# Redesigning a minibinder against an Enterocloster AhpC/TSA-domain protein

The target is an alkyl hydroperoxide reductase subunit C/thiol-specific antioxidant domain-containing protein from Enterocloster. Its family is best known for enzymes that use cysteine thiols to break down peroxides.

Target sequence: MARLQQGNRMPDFKFCTPYAGEGSVRGLMEDGPYHRFAFIFLRYYGCTLCQYDMHRYTETYSEITAGGGGFCVVLQSGPETVRRELGENVLPYTVICDPERRLYEALEIQPAADSGQLMGGDTLAKVAEARKWFTHKEYEGEELQMPAVFVVDRELRLTYVKYGENAGDVPGPEELKKLLEMGAEKETR

The binder is a minibinder of 84 residues, and every round starts from this design or a descendant of it.

Starting binder sequence: MKFSKPIPPFSKEEDGKIYIRTHARKGDSFYRISIEKDKGSTLWKVKVHDLNTPDKPPVKEFTINLKKDKPNEVAKAVVEKLNQ

Backbone model:
Amino acid sequence: MARLQQGNRMPDFKFCTPYAGEGSVRGLMEDGPYHRFAFIFLRYYGCTLCQYDMHRYTETYSEITAGGGGFCVVLQSGPETVRRELGENVLPYTVICDPERRLYEALEIQPAADSGQLMGGDTLAKVAEARKWFTHKEYEGEELQMPAVFVVDRELRLTYVKYGENAGDVPGPEELKKLLEMGAEKETR
Amino acid sequence: MKFSKPIPPFSKEEDGKIYIRTHARKGDSFYRISIEKDKGSTLWKVKVHDLNTPDKPPVKEFTINLKKDKPNEVAKAVVEKLNQ
């Protein structure tokens, strides 16, 4: 299957969550008030980059979603790992657990070719910042797994797609807010 | 309403200070709880920010005297004080 592009339709996949059981992409969009919704594929919770990004998204959630958008985070971590590491459900956004990597494979989110690609760009500097606060924990799934971001509208059309170029290549809170607000105010109101 | 149990806290040591941070829920609102002290002190400064209004000043500020230094124990004691 070829990689997805902007304008393609997001597949209606099923998913598992650590606190609320199963869901689907269509169900999420039908039940929620979102004009735009981002699926942020990270790696696994034990990765300090993933912990760092998740806590940044938590601390800026209201700002990111102020325009009526939403987002979730996808991990190779299983529900048991997430429940053990985060305790009670105190995150304002959904976590999707994909320990069998079915979603990663279906969406063609490939691992890096090697550790050099994985740690490319500004990734090492980001790791250094993350490690001021977070300690690396349990390794899960594919260690070379790369991140990706998919943003959909209410009709499941992709308004943005990014296959990450290194382990740290995910939007910061300010960029994520913009991706959720871009084009959302067109005549679709 | 009461603050939830905090998530397991995360912490760093920098410039002779210990910083602890955690999150907790109160109703539909989410809060950042920032806790810090000078190394060797028993006096922790606590700030609580409402993450729904992150540009506002802390909704609560206080000090707490704790002989314990483990981040989990400190965060737990802080939330217990918040709920009193």

The site on the target combines helix faces with loops. One helix offers Q51, M54, H55, T58, E59 and S62, and another offers K132 and W133, with F134 and K137 just beyond. The loop from L86 to P92 forms a largely nonpolar ridge, with E85 and E88 adding negative charge. Y45 completes the surface.

In the starting model, the binder's first segment (I7, P8, F10, K12) runs along the loop and W133. Its second strand places Y19 by W133, and R21 and H23 by E59. F30 covers V90, L91 and P92.

Nobody has made or tested any of these binders; structures and outcomes alike are computed, and every statement about binding is a prediction.

## 1. S11L + R25A

Following S11L + R25A, the target is predicted to be bound worse than by the starting design, which stays the current lead. In that lead, the binder's S11 only grazes the target's K132 and W133, while the R25 side chain hydrogen-bonds to the backbone of N89. The double mutant yields no reliable placement on the target, so its new contacts cannot be read. Alanine cannot make a side-chain hydrogen bond, which may contribute, but the two mutations are not separated here.

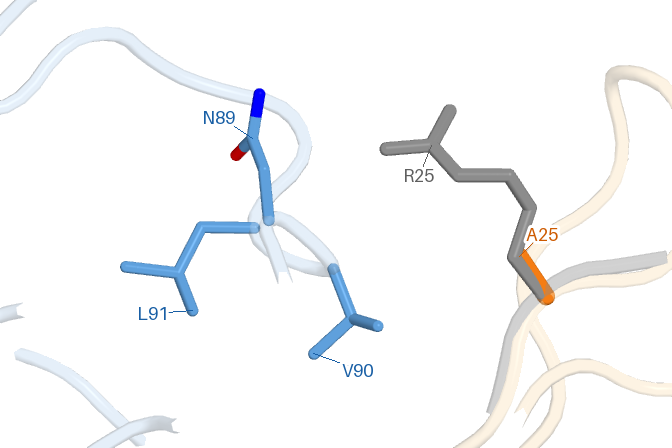
R25A beside the target's N89, V90 and L91, with the variant laid onto the earlier design's pose; the old side chain is gray, the new one orange and the target's residues blue. The close-ups each come from a single predicted structure, whose polar contacts are dashed; the text follows the consensus of the predictions, so the two can differ.

## 2. K5R

K5 sits in the binder's opening loop, at the edge of the target's E88 and V90. Scoring of K5R against the target places it below the current lead in predicted binding, so K5 stays. The lysine makes only slight contact to begin with, and the arginine variant has no dependable modelled pose to compare. Both side chains are positively charged, so loss of charge cannot be the reason, and the contacts offer no other.

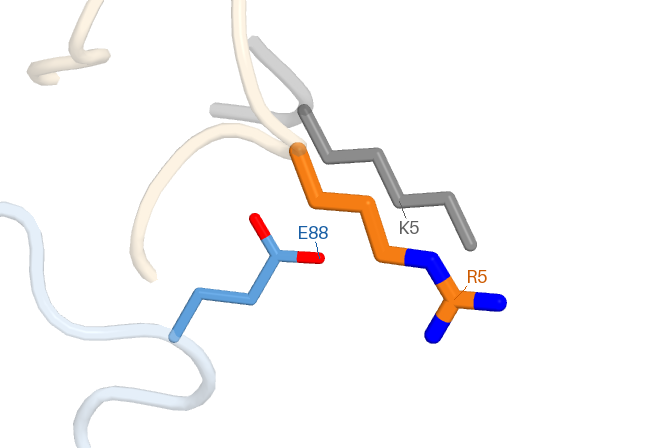
K5R beside the target's E88.

## 3. P54G

If I had to sum up P54G in a word, it would be better: predicted binding improves, and G54 is carried into the current lead. P54 lies in a binder loop and just brushes the target's S62. In the new model, the backbone of G54 hydrogen-bonds to S62. Elsewhere, I7 now also meets L86 and H23 reaches H55, while P8 gives up L86. A likely reason is that glycine is smaller and more flexible than proline, letting the loop settle more easily against the target.

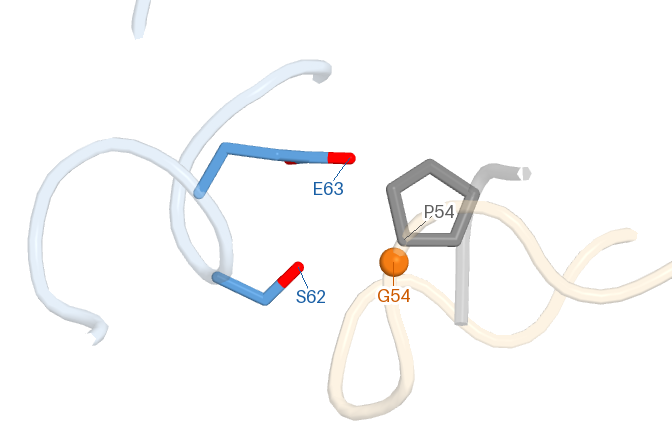
P54G beside the target's S62 and E63.

## 4. R21A

As a result of R21A, affinity toward the target is predicted to drop by a large margin, and the current lead keeps R21. This strand residue lies against the target's E59 and W133 and forms a salt bridge with E59. With alanine, the model no longer gives a trustworthy binding position. The mutation removes a positive charge and most of the side chain's bulk together, so either loss could matter; this round cannot tell them apart.

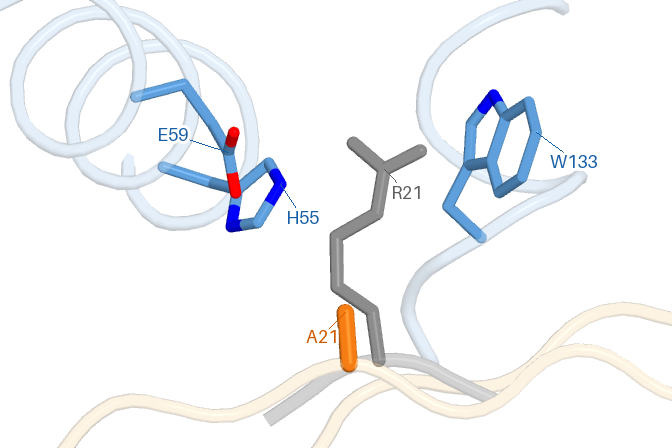
R21A beside the target's H55, E59 and W133.

## 5. A24F + R25N

Following A24F + R25N, the target is predicted to be bound far worse than by the current lead, which is unchanged. Both residues sit on the binder's second strand, near the target's loop. A24 lightly touches V90, and R25 skirts E88, N89 and V90. Neither replacement can be located with confidence in the variant's model. Phenylalanine is much larger than alanine and asparagine lacks arginine's charge, so crowding or lost charge could be involved, but the pair leaves the cause open.

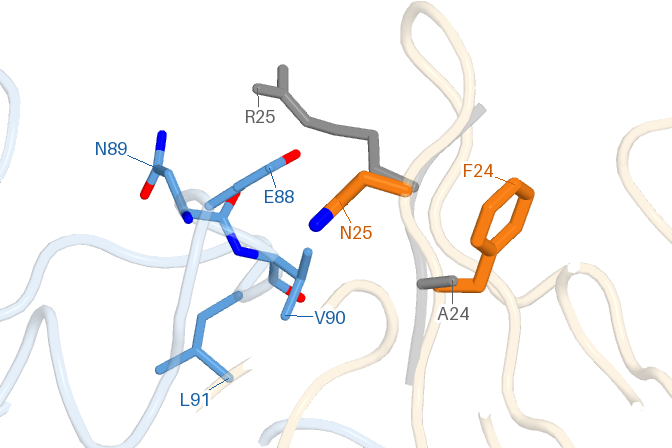
A24F and R25N beside the target's E88, N89, V90 and L91, with the variant laid onto the earlier design's pose.

## 6. I7G + H23Y

Scoring of I7G + H23Y against the target places it above the current lead in predicted binding, and both mutations are carried forward. I7 rests on the target's L86 and V90; G7 keeps only a light touch there. H23 sits against H55 and T58 and hydrogen-bonds to E59. Y23 hydrogen-bonds to both H55 and E59 and lies against T58, E59 and V90.

Nearby, S4 gains contact with E88 and P8 with L86, while R21 no longer lies against E59. Tyrosine's larger aromatic ring and polar hydroxyl plausibly suit this mixed patch, though the round does not isolate it from I7G.

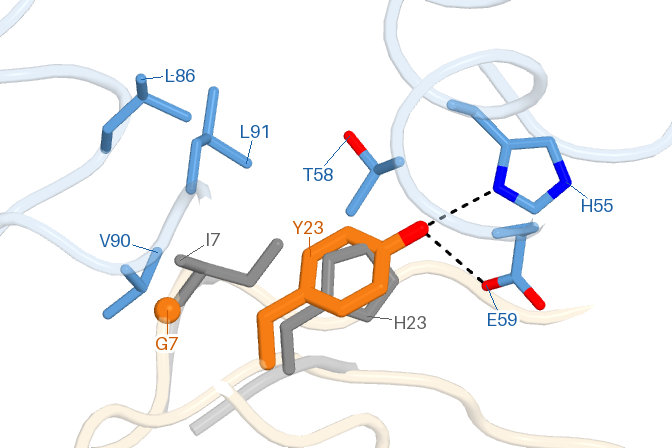
I7G and H23Y beside the target's H55, T58, E59, L86, V90 and L91.

## 7. P8L + F30H

If I had to sum up P8L + F30H in a word, it would again be better, as a prediction, and both mutations join the current lead. P8 touches the target's E85 and L86. L8 stays against E85 and adds a hydrogen bond between the two backbones. F30 covers V90, L91 and P92; H30 keeps all three and its side chain hydrogen-bonds to the backbone of N89 and L91.

R25 also gains a side-chain hydrogen bond to the backbone of E88, while Y23 loses its packing on E59. Histidine may suit this spot because it is both aromatic and polar, but P8L shares any credit.

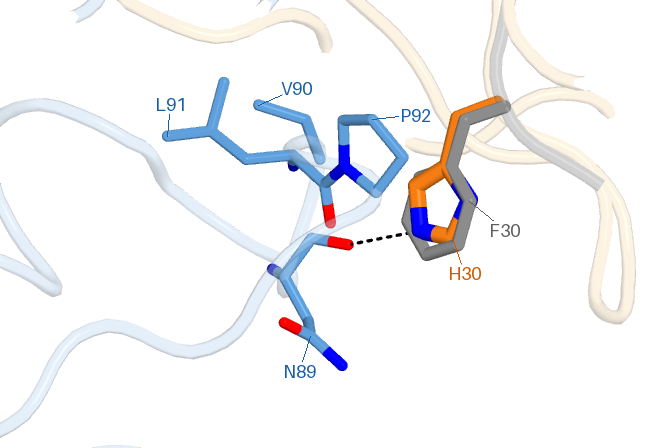
F30H beside the target's N89, V90, L91 and P92.

## 8. A24T

As a result of A24T, affinity toward the target is predicted to be gained, and T24 enters the current lead. The residue itself hardly explains this: threonine, like alanine, makes only marginal contact with the target's V90.

The changes lie elsewhere. K5 packs against G87 and pairs backbone to backbone with E88, and L8 reaches M54. In exchange, L8 leaves E85, R21 loses its salt bridge with E59, and Y23 leaves L91. Whether the mutation causes these shifts is unclear.

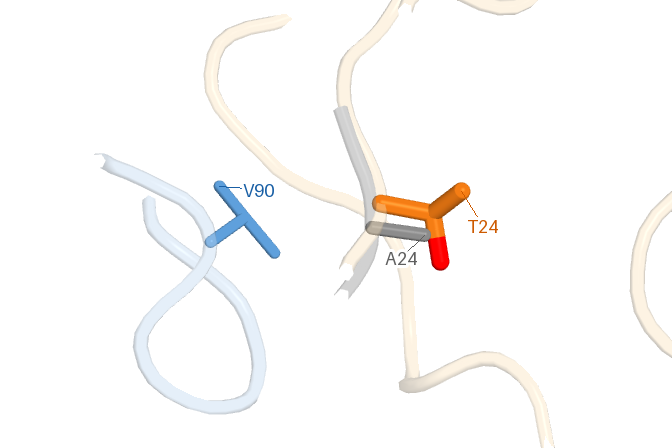
A24T beside the target's V90.

## 9. G54P

Following G54P, which restores the original proline, the target is predicted to be bound far worse than by the current lead, so G54 stays. In this lead G54 has no lasting contact with the target, and P54 merely skims E59 and S62. R21 regains its salt bridge with E59 and H30 packs on V90, but K5 loses its backbone pairing with E88, and Y19 and R21 both come away from W133. Proline's rigidity is a plausible cause, consistent with the earlier swap in the other direction.

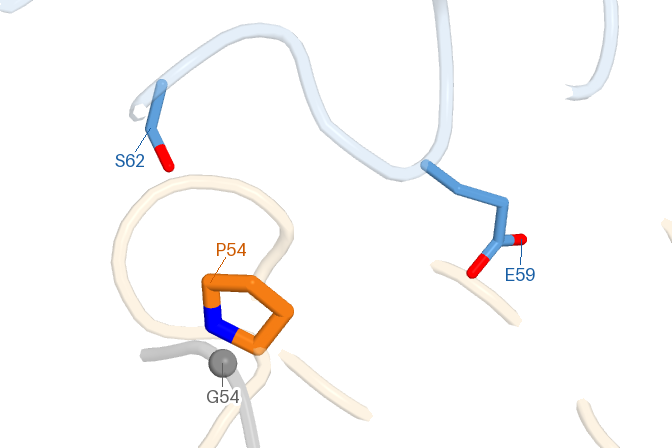
G54P beside the target's E59 and S62.

## 10. K5R

Scoring of K5R, now tried in the newer background, places it below the current lead in predicted binding, and K5 stays. K5 lies on the target's G87 and E88, and its backbone hydrogen-bonds to E88. R5 keeps all of that, and its side chain adds hydrogen bonds to the backbone of R83, R84 and G87. On contacts alone this looks like a gain, so they do not explain the result.

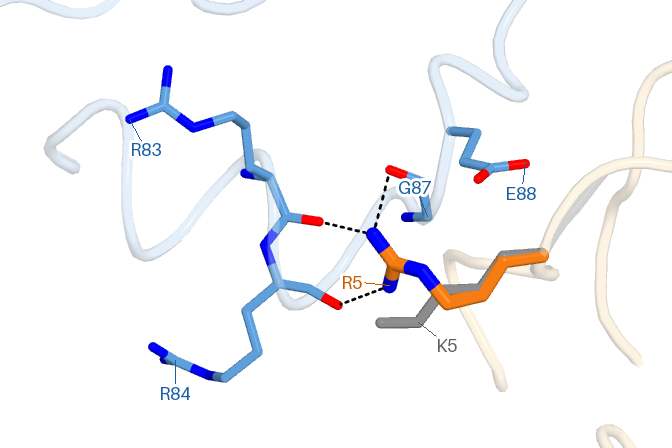
K5R beside the target's R83, R84, G87 and E88.

## 11. K5N + L8W

If I had to sum up K5N + L8W in a word, it would be worse, on predicted binding, and neither mutation is kept. N5 hydrogen-bonds to the target's E88 and stays against it, but loses G87 and the backbone hydrogen bonds to E88. L8 packs on Y45, M54 and L91. W8 spreads further, over Q51, H55, L86 and F134 as well, hydrogen-bonds to Y45, and keeps the backbone pairing with E85.

Further away, S11 loses its backbone pairing with W133. Asparagine is uncharged, so it gives up lysine's attraction to E88, a possible reason; the effect of tryptophan alone remains unknown.

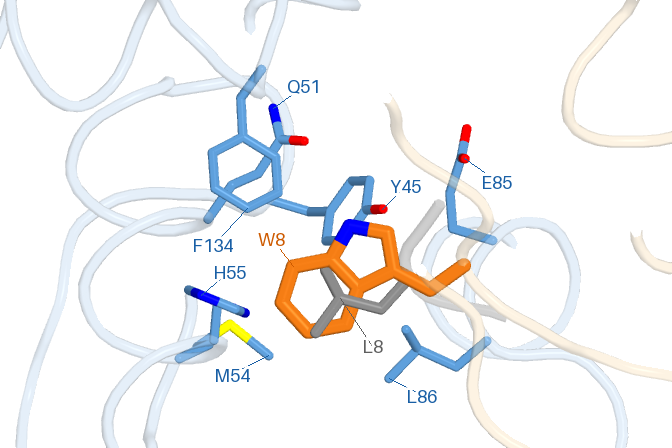
L8W beside the target's Y45, Q51, M54, H55, E85, L86 and F134.

## 12. R21V + D55K

As a result of R21V + D55K, affinity toward the target is predicted to be neither gained nor lost to any clear degree, and the current lead stands without them. R21 no longer has its salt bridge in this lead; it packs on the target's W133, and V21 does the same. Position 55 has no stable target contact with either residue. K5 loses G87 and its backbone hydrogen bonds to E88, while L8 gains E85, Y23 gains L91 and H30 gains V90. Valine's nonpolar bulk may be enough beside W133, although D55K could mask a small effect.

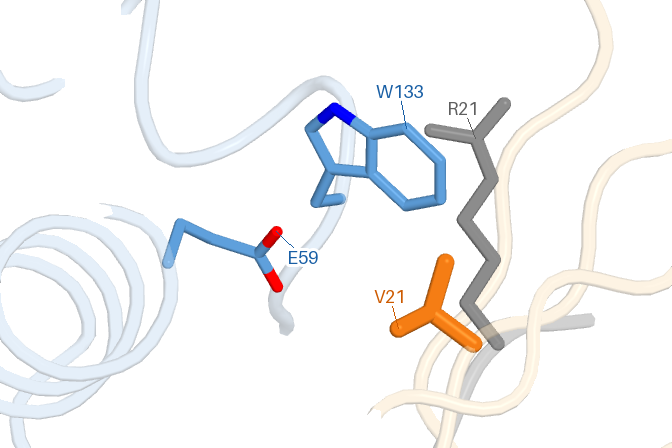
R21V beside the target's E59 and W133.

## 13. P9S

Following P9S, the target is predicted to be bound far worse than by the current lead, which keeps P9. This loop proline makes only glancing contact with the target's Y45, E85, F134 and K137, and S9 holds none of it steadily. K5 also loses G87 and its backbone hydrogen bonds to E88, even as R21 recovers its salt bridge with E59 and H30 gains contacts with N89 and V90. Serine is smaller, more polar and less rigid than proline, which may leave this segment poorly held.

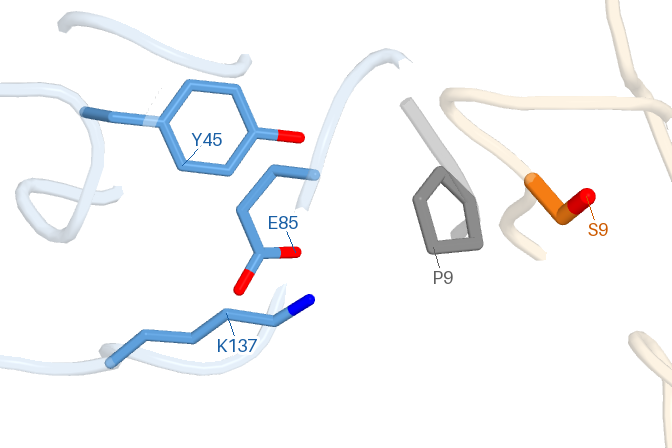
P9S beside the target's Y45, E85 and K137.

## 14. K5R + L43N

Scoring of K5R + L43N against the target places it below the current lead in predicted binding, and both mutations are dropped. R5 still lies on the target's G87 and E88, but the backbone hydrogen bonds to E88 are gone. Position 43, on the binder's fourth strand, has no lasting target contact before or after. L8 loses L91, and N52 loses its hydrogen bond to S62. K5R alone is also predicted to be worse in this background, so what L43N adds is unclear.

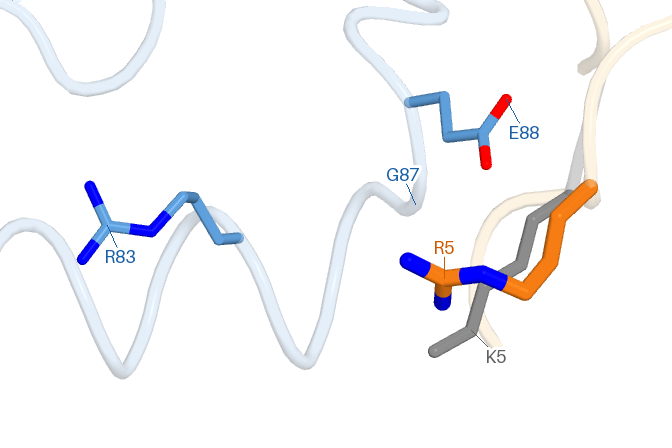
K5R beside the target's R83, G87 and E88.

## 15. F10G

If I had to sum up F10G in a word, it would be worse, again as a prediction, and F10 remains in the current lead. The phenylalanine packs on the target's H55, W133 and F134; glycine leaves only a faint touch on W133 and F134. K5 loses its backbone hydrogen bonds to E88, and Y23 loses its hydrogen bond to E59. R21 and H30 pick up some packing, evidently not enough to compensate. The likely reason is the loss of an aromatic side chain from an aromatic patch.

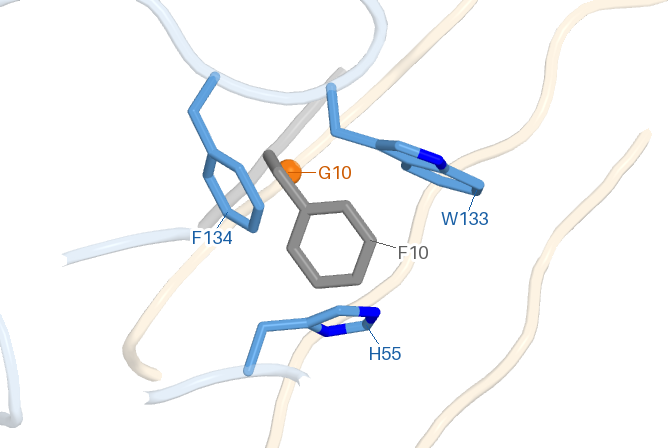
F10G beside the target's H55, W133 and F134.

## 16. F10V

As a result of F10V, affinity toward the target is predicted to be lost by a wide margin, and F10 stays. V10 still packs on the target's H55, W133 and F134, so the local contacts do not account for the size of the drop. K5 loses G87 and its backbone hydrogen bonds to E88, while R21 regains its salt bridge with E59. Valine, like glycine, lacks an aromatic ring, which may matter here; why it fares so poorly while keeping its packing is unexplained.

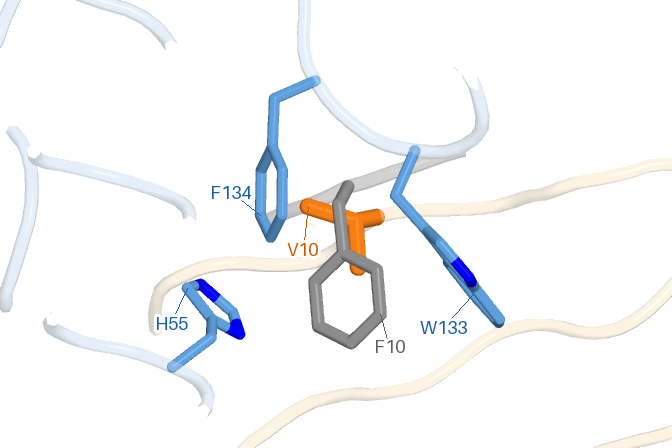
F10V beside the target's H55, W133 and F134.

## The overall best design

The best design is the lead set by A24T. It carries I7G, P8L, H23Y, A24T, F30H and P54G, and its predicted binding is far better than the starting design's.

Final binder sequence: MKFSKPGLPFSKEEDGKIYIRTYTRKGDSHYRISIEKDKGSTLWKVKVHDLNTGDKPPVKEFTINLKKDKPNEVAKAVVEKLNQ

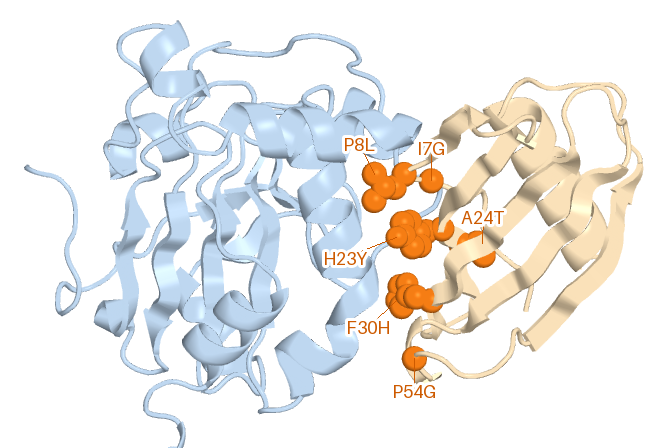
The whole final complex, with the target pale blue, the binder pale orange and the side chains that differ from the start shown as orange spheres.

## What this target wants from a binder

The predictions favor an aromatic side chain at position 10, against the target's H55, W133 and F134. Phenylalanine outperforms both glycine and valine there, and valine shows that keeping the packing is not sufficient. They also favor proline at position 9, despite its light contacts.

Next to E88, they favor lysine at position 5. Arginine is worse each time it appears, including twice alone, so positive charge by itself is not enough. Asparagine also falls short, though only tested alongside L8W.

Toward H55 and E59, a side chain that is both aromatic and polar looks suitable: Y23 arrives in an improved design, but together with I7G. Over V90, L91 and P92, H30 has a similar character and a similar caveat, since it arrives with P8L. Leucine at position 8 meets a mostly nonpolar pocket, and the larger tryptophan has no demonstrated advantage.

At position 21, alanine is best avoided. Valine appears tolerated in the later background, if D55K is not hiding a cost, which points to side-chain bulk near W133 mattering more than a permanent salt bridge to E59. R25 is worth keeping for its hydrogen bonds to the loop backbone, though both rounds that replace it also change another residue.

Finally, the predictions favor flexibility at position 54, where glycine beats proline in both directions, and threonine at position 24, for reasons the contacts do not reveal. Contact gains alone are a poor guide here: several variants gain interactions and are still predicted to bind worse.